Student: The target is a barstar (barnase inhibitor) domain-containing protein from Streptomyces: MRTAQDGGGAVPRPLAAVLDGSTPAGVLTWPADRPVADALAAARDAGWSGAALDLEGALDKAEFMERCARALRLPQWFGRNWDALADCLTDLSWCPAEGGRLLVLTGWQGYASAVPEEWSVFEEVLADAVGYWRGTDTGLAVIMARGAARGGS

The starting nanobody, numbered sequentially along its chain, is: ELQLVESGGGLVQAGGSLTVSCAASGRLSDFRNLAWSRQAPGKERELVAGISRGGRIEYADTVKGRFTISRDNAKNTLYLQMNSLKPEDTAMYYCAASRSYDMDSLSYYGYWGQGTQVTVSG

Modelled complex:
Amino acid sequence: MRTAQDGGGAVPRPLAAVLDGSTPAGVLTWPADRPVADALAAARDAGWSGAALDLEGALDKAEFMERCARALRLPQWFGRNWDALADCLTDLSWCPAEGGRLLVLTGWQGYASAVPEEWSVFEEVLADAVGYWRGTDTGLAVIMARGAARGGS
Amino acid sequence: ELQLVESGGGLVQAGGSLTVSCAASGRLSDFRNLAWSRQAPGKERELVAGISRGGRIEYADTVKGRFTISRDNAKNTLYLQMNSLKPEDTAMYYCAASRSYDMDSLSYYGYWGQGTQVTVSG
């Protein structure tokens, strides 16, 4: 017997638990067959702000940082290096949120494969930012979406 | 506040090996990046090898395959094992530490030791 999925519009458990406060915000799983728009909508409905960072086709640090600047509406003074990104991810005052913040990454496997050392730095930056916000009244949740047809193996 | 003290330098013949060490007064594990740099006579200081808190390692092209950076958090010590030494490796070797996520420029390192001289003859 195949286990029935939740009712089609239900928010997947990892995100639902973060949004209702029963689980601390952090890096979350997301089903490959669900649109990331559902995550952003669930966050919005729960009073969280959301941003989608689409890295499809980004293969170097300059393009990566430009995508971050647009997706997170980073201020004009953003220095486009890892320290600057870390500072911005622990500030986010230009993206106010009542419940917390959700960041959804899509198309990231190509960048991670092209520049694995830089990707490792980014993962550290994200983990530290998640940790910073965990000590506050609002959290930072991150979804690393894999997408259904990803050729990044 | 962090104090870094290098040791282990000396005179060695070309083709030989030498390990330099860096002892710290504070916990090295508190820094995101640790590095060795060197300055040869008449040249600008250059990064030689770096190691992140997470274990990522980078080397200058001129030393790849010959030098190994490592650290021992229990002994609070950073090491540089230098094999197959050449006269052009002659330099003052400096230990450095950084709180920066970025590791590929000298400007990211805010804590420096006094250096230990390595001289390669022959």

Tutor: All structures and binding outcomes here are predictions, with no experimental measurements behind them.

Student: Do the nanobody swaps R53Y, S100G and Y101K make it less effective at binding?

Tutor: Yes, it is predicted to be far less effective. Originally, R53 forms a salt bridge with target E124, and S100 hydrogen-bonds to target D83. Y101 lies against target W82, A86, E124, V125 and D128, hydrogen-bonding to D128 and, through its backbone, to D83. The mutant has no reliable pose, and the blame cannot be divided among its swaps.

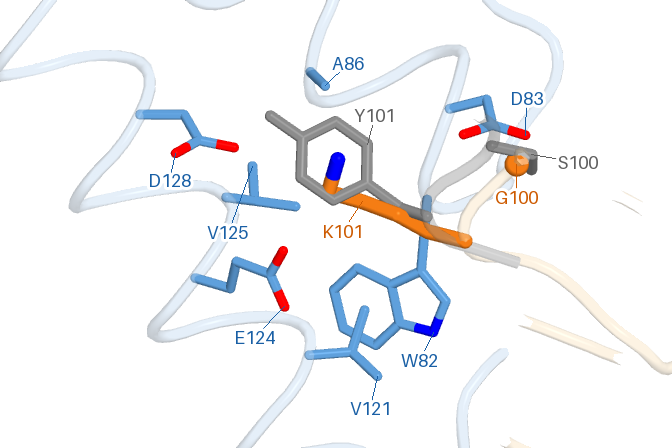
Y101K and S100G near target W82, D83 and D128, with old side chains gray, new ones orange and target residues blue. In every panel, a dashed line is a polar contact in that particular model; the discussion ignores those that don't recur across predictions.

Student: Evaluate R32S, R56H and D102V: better binder, worse binder, or equivalent?

Tutor: A far worse binder, by prediction. The swaps remove the charges behind two salt bridges, R32 to target D128 and D102 to target K61. They also replace R56, which hydrogen-bonds to the backbone of target E117. Those losses plausibly matter, but the mutant's placement is too uncertain to show new contacts.

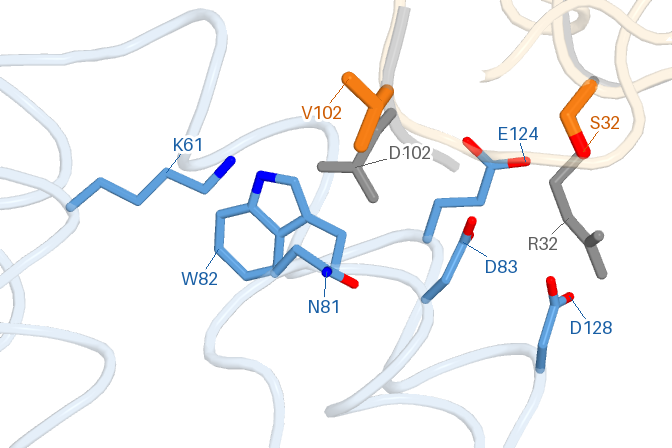
D102V and R32S, laid onto the earlier pose, near target K61, W82, D83 and D128.

Student: Do R32T and R56K do anything to binding at all?

Tutor: Yes, they weaken predicted binding, so the start remains the incumbent. Threonine cannot reproduce the salt bridge to target D128, while lysine keeps R56's charge but lacks its flat, hydrogen-bonding tip. Either could matter, and there is no dependable pose to settle it.

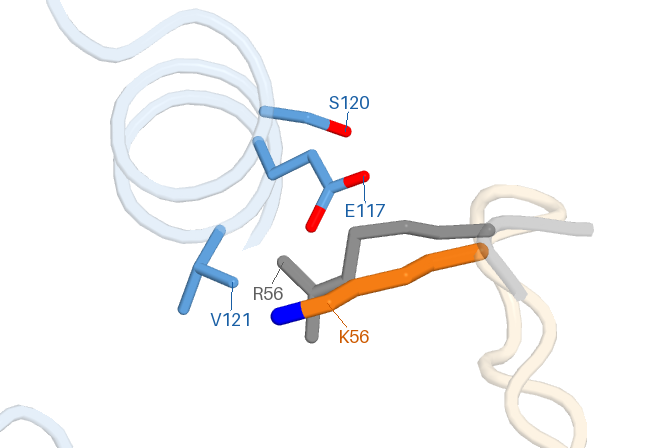
R56K beside target E117, S120 and V121.

Student: What is your verdict on E58F: a help, a hindrance, or neither?

Tutor: A predicted help, and this mutant becomes the incumbent. E58, in CDR2, only grazes target E117, and phenylalanine makes no lasting contact. Nearby, S52 gains a hydrogen bond to target E124, and R56 moves its packing from target E117 to S120 and E124. R53 loses its bridge to target E124, and D102 its hydrogen bond to target W82's backbone. Perhaps removing a negative charge near an acidic surface lets the loop settle differently.

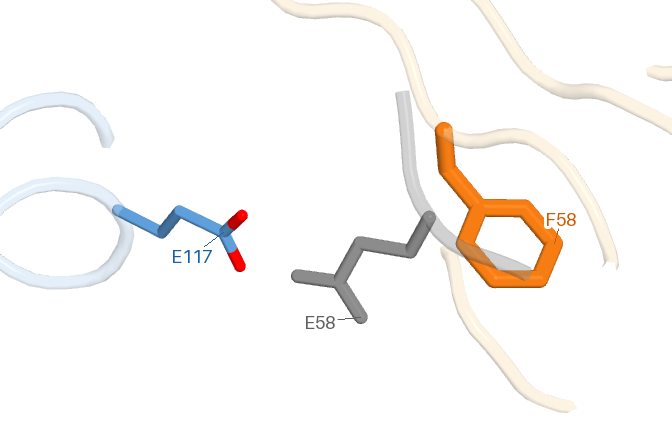
E58F near target E117.

Student: Describe how the R32K mutant binds compared with the incumbent.

Tutor: It is expected to bind about as well, and is not kept. In the incumbent, this CDR1 arginine only brushes target D128. Lysine does likewise, preserving both the charge and the marginal contact.

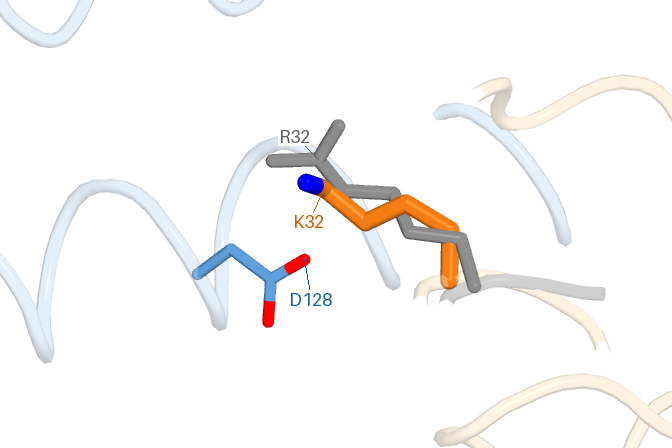
R32K near target D128.

Student: Which direction does affinity move with R32Y, R56I and Y101E?

Tutor: Sharply downward, in the prediction. Isoleucine cannot keep R56's salt bridge to target E124. Glutamate replaces a broadly packed CDR3 ring with a negative charge that target D83, E124 and D128 might repel. No trustworthy pose emerges, so these remain possible explanations for a joint loss.

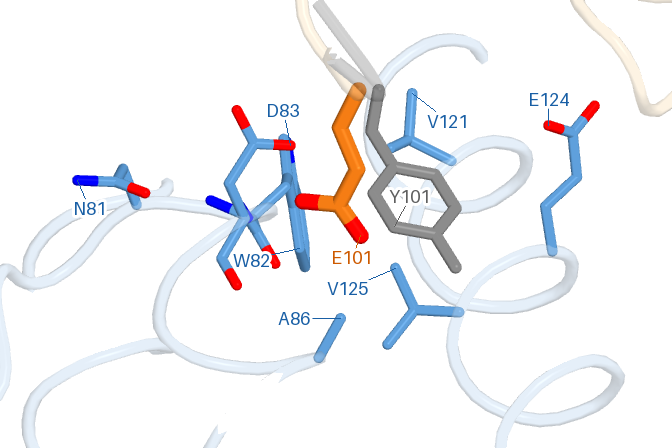
Y101E, laid onto the earlier pose, near target W82, D83, E124 and V125.

Student: Does S107E render the binder less effective?

Tutor: No, it is modelled as about equally effective, and the incumbent stays. Neither serine nor glutamate at this CDR3 position steadily touches the target. Binder G54 picks up a backbone hydrogen bond to target E124, without evident benefit.

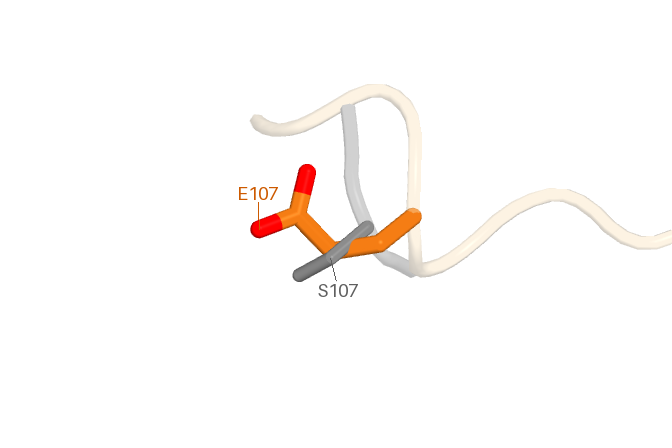
S107E, with no target residue close enough to draw.

Student: Evaluate R32K with N33I: better, worse, or equivalent?

Tutor: A better binder, as computed, and both swaps join E58F in the incumbent. The contacts do not explain it: position 32 still skims target D128, and neither residue at 33 holds a target contact. Since R32K alone is neutral, the gain seems to need N33I, either by itself or together with the lysine.

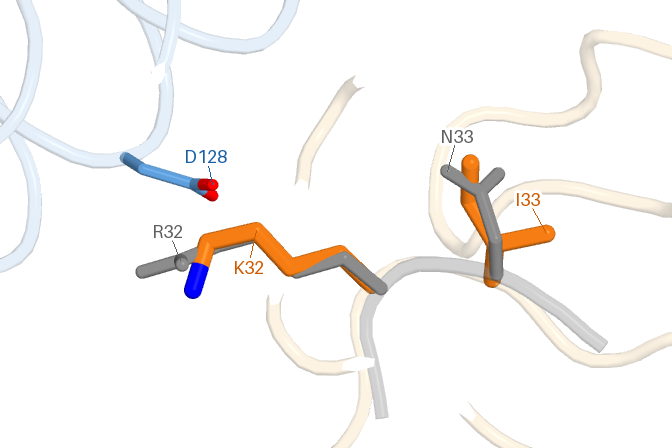
R32K and N33I, with target D128.

Student: Does Y101K on its own do anything to binding?

Tutor: Yes, it greatly weakens predicted binding, leaving no convincing pose. The tyrosine spans target W82, D83, A86, V121, E124, V125 and D128, all in helices. Lysine might seem suited to those acids, but it offers no ring for the tryptophan, alanine and valines. This single swap suggests that opposite charge cannot replace tyrosine's fit.

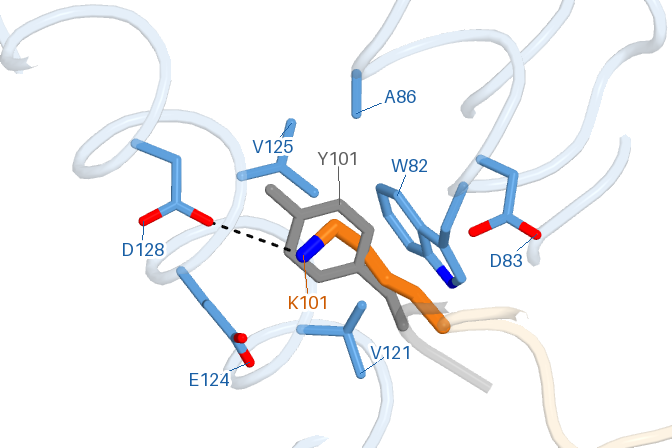
Y101K among target W82, D83, A86, V121, V125 and D128.

Student: Is R53H a help, a hindrance, or neither?

Tutor: Neither, really, by prediction, so the incumbent stands. R53 now forms a salt bridge with target D128, and histidine instead rests against that aspartate and hydrogen-bonds to it. One polar contact apparently substitutes for the other.

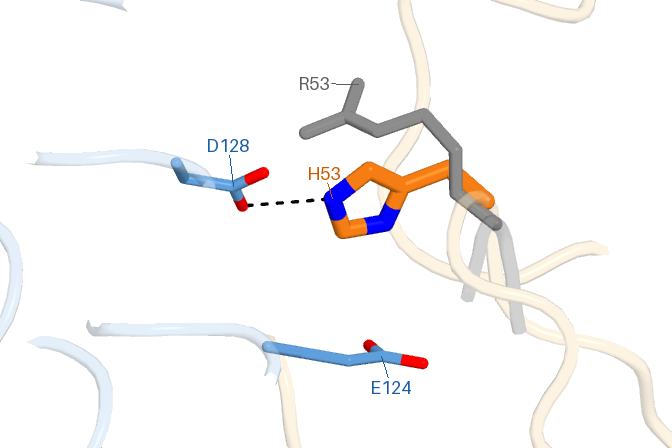
R53H beside target E124 and D128.

Student: How does the mutant with S52G and R53L bind compared with the incumbent?

Tutor: It is predicted to bind far more weakly. Glycine loses serine's hydrogen bond to target E124, while leucine gives up the bridge to target D128 and hardly reaches E124. Binder Y101 also loses its packing against target V121. Binder D102 gains a bridge to target K61 and packing against W82, which apparently cannot compensate for stripping these polar groups from CDR2.

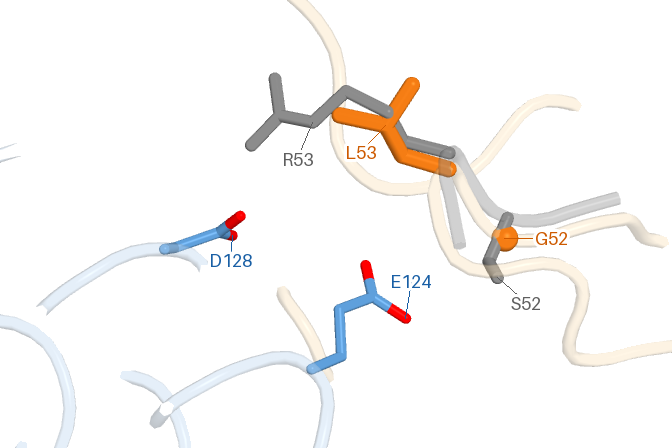
R53L and S52G beside target E124 and D128.

Student: Which way does affinity move with G54S and R99H?

Tutor: Downward, as modelled. G54 scarcely touches target E124, whereas serine packs against it and forms a hydrogen bond. Position 99 just brushes target D83 with either side chain. The contacts do not account for the decline, and an added hydrogen bond evidently guarantees nothing.

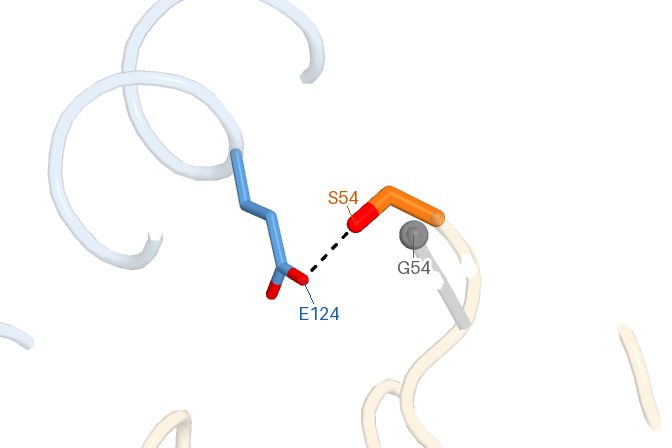
G54S beside target E124.

Student: Do R53H, R99H and S105T make the binder less effective?

Tutor: No, more effective in the prediction, and all three enter the incumbent. H53 again trades a salt bridge for packing and a hydrogen bond at target D128. H99 loses arginine's faint touch on target D83, and position 105 has no steady contact before or after. Binder D102 no longer sits close to target D83, which may ease repulsion. R53H alone is neutral and the others are not isolated, so the credit belongs to the combination.

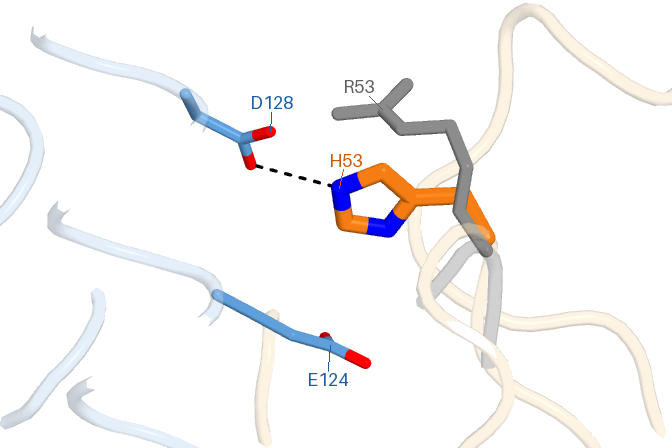
R53H with target E124 and D128.

Student: Evaluate K32R, S52R and H53R: better, worse, or equivalent?

Tutor: A far worse binder is predicted. R32 and R53 both form salt bridges with target D128, replacing a glancing contact and histidine's hydrogen bond. However, R52 loses serine's hydrogen bond to target E124 and leans on target V121, which binder R56 stops packing against. A bulky residue at 52 may crowd the loop, though that swap is not tested alone.

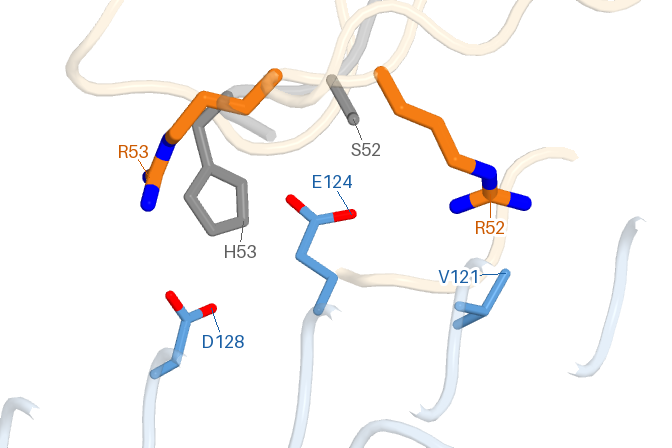
H53R and S52R near target V121, E124 and D128.

Student: Do G54A, G55A and Y101R do anything to binding?

Tutor: Yes, they weaken computed binding greatly. R101 bridges to target D83 and D128 and still packs against W82 and A86, but leaves V121, E124 and V125. A54 lacks glycine's backbone hydrogen bond to target E124, and A55 has no stable contact. The pose shifts, and binder S52 and H53 lose their hydrogen bonds, although D102 gains contacts. The missing ring, the less flexible CDR2, or both could be responsible.

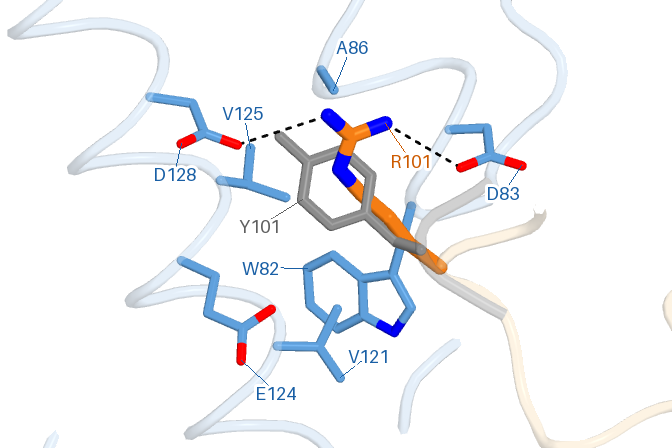
Y101R among target W82, D83, A86, V125 and D128.

Student: What is your verdict on R56H with Y101W: help, hindrance, or neither?

Tutor: A large hindrance to predicted binding. H56 contacts target E117 and S120 but lacks arginine's bridge to E124. Tryptophan still lies against target W82, E124 and V125, yet loses packing against D83, A86 and V121 and the hydrogen bond to D128. Binder H53 also lets go of target D128. An aromatic ring alone may not suffice, but R56H could share the blame.

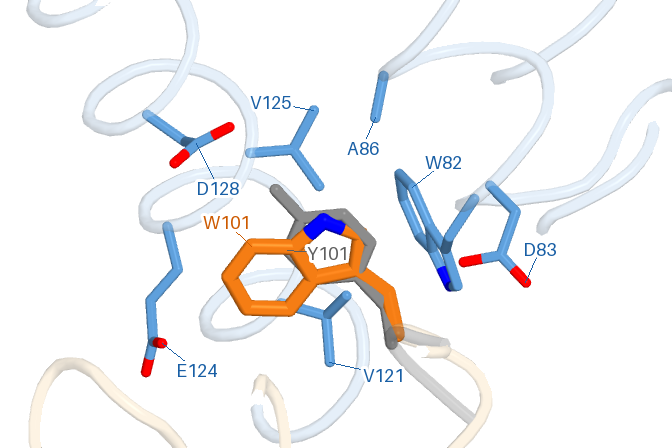
Y101W among target W82, A86, V121, E124, V125 and D128.

Student: Which design is best overall?

Tutor: The incumbent carrying R32K, N33I, R53H, E58F, R99H and S105T. It is predicted to bind far better than the start, with a confidently modelled interface: ELQLVESGGGLVQAGGSLTVSCAASGRLSDFKILAWSRQAPGKERELVAGISHGGRIFYADTVKGRFTISRDNAKNTLYLQMNSLKPEDTAMYYCAASHSYDMDTLSYYGYWGQGTQVTVSG

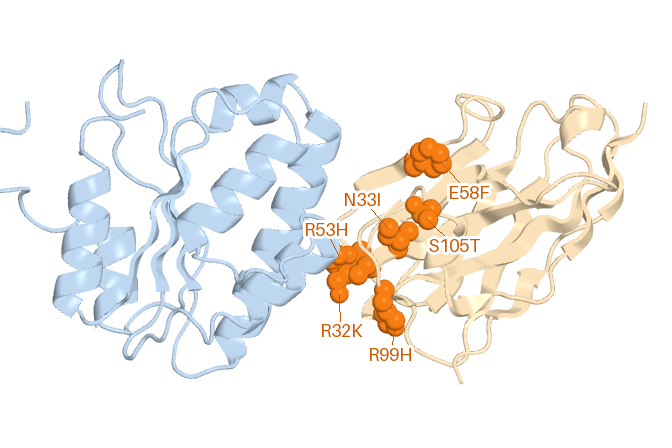
The whole final complex, with the target pale blue, the binder pale orange and side chains that differ from the start as orange spheres.

Student: What does this target want from a binder?

Tutor: The predictions favor tyrosine at binder position 101, covering the hydrophobic patch of target W82, A86, V121 and V125 while hydrogen-bonding to D83 and D128. Beside it, binder S100 also bonds to target D83.

In CDR2, they favor partners for the target's acids. A small polar serine at 52, a glycine backbone at 54 and an arginine at 56 all engage target E124, while histidine or arginine at 53 meets target D128. Phenylalanine at 58 and isoleucine at 33, the latter alongside K32, appear to help indirectly.

They disfavor replacing Y101, most clearly with lysine, and combinations that strip or crowd CDR2's polar contacts. Extra salt bridges do not rescue the mutants that disturb this fit.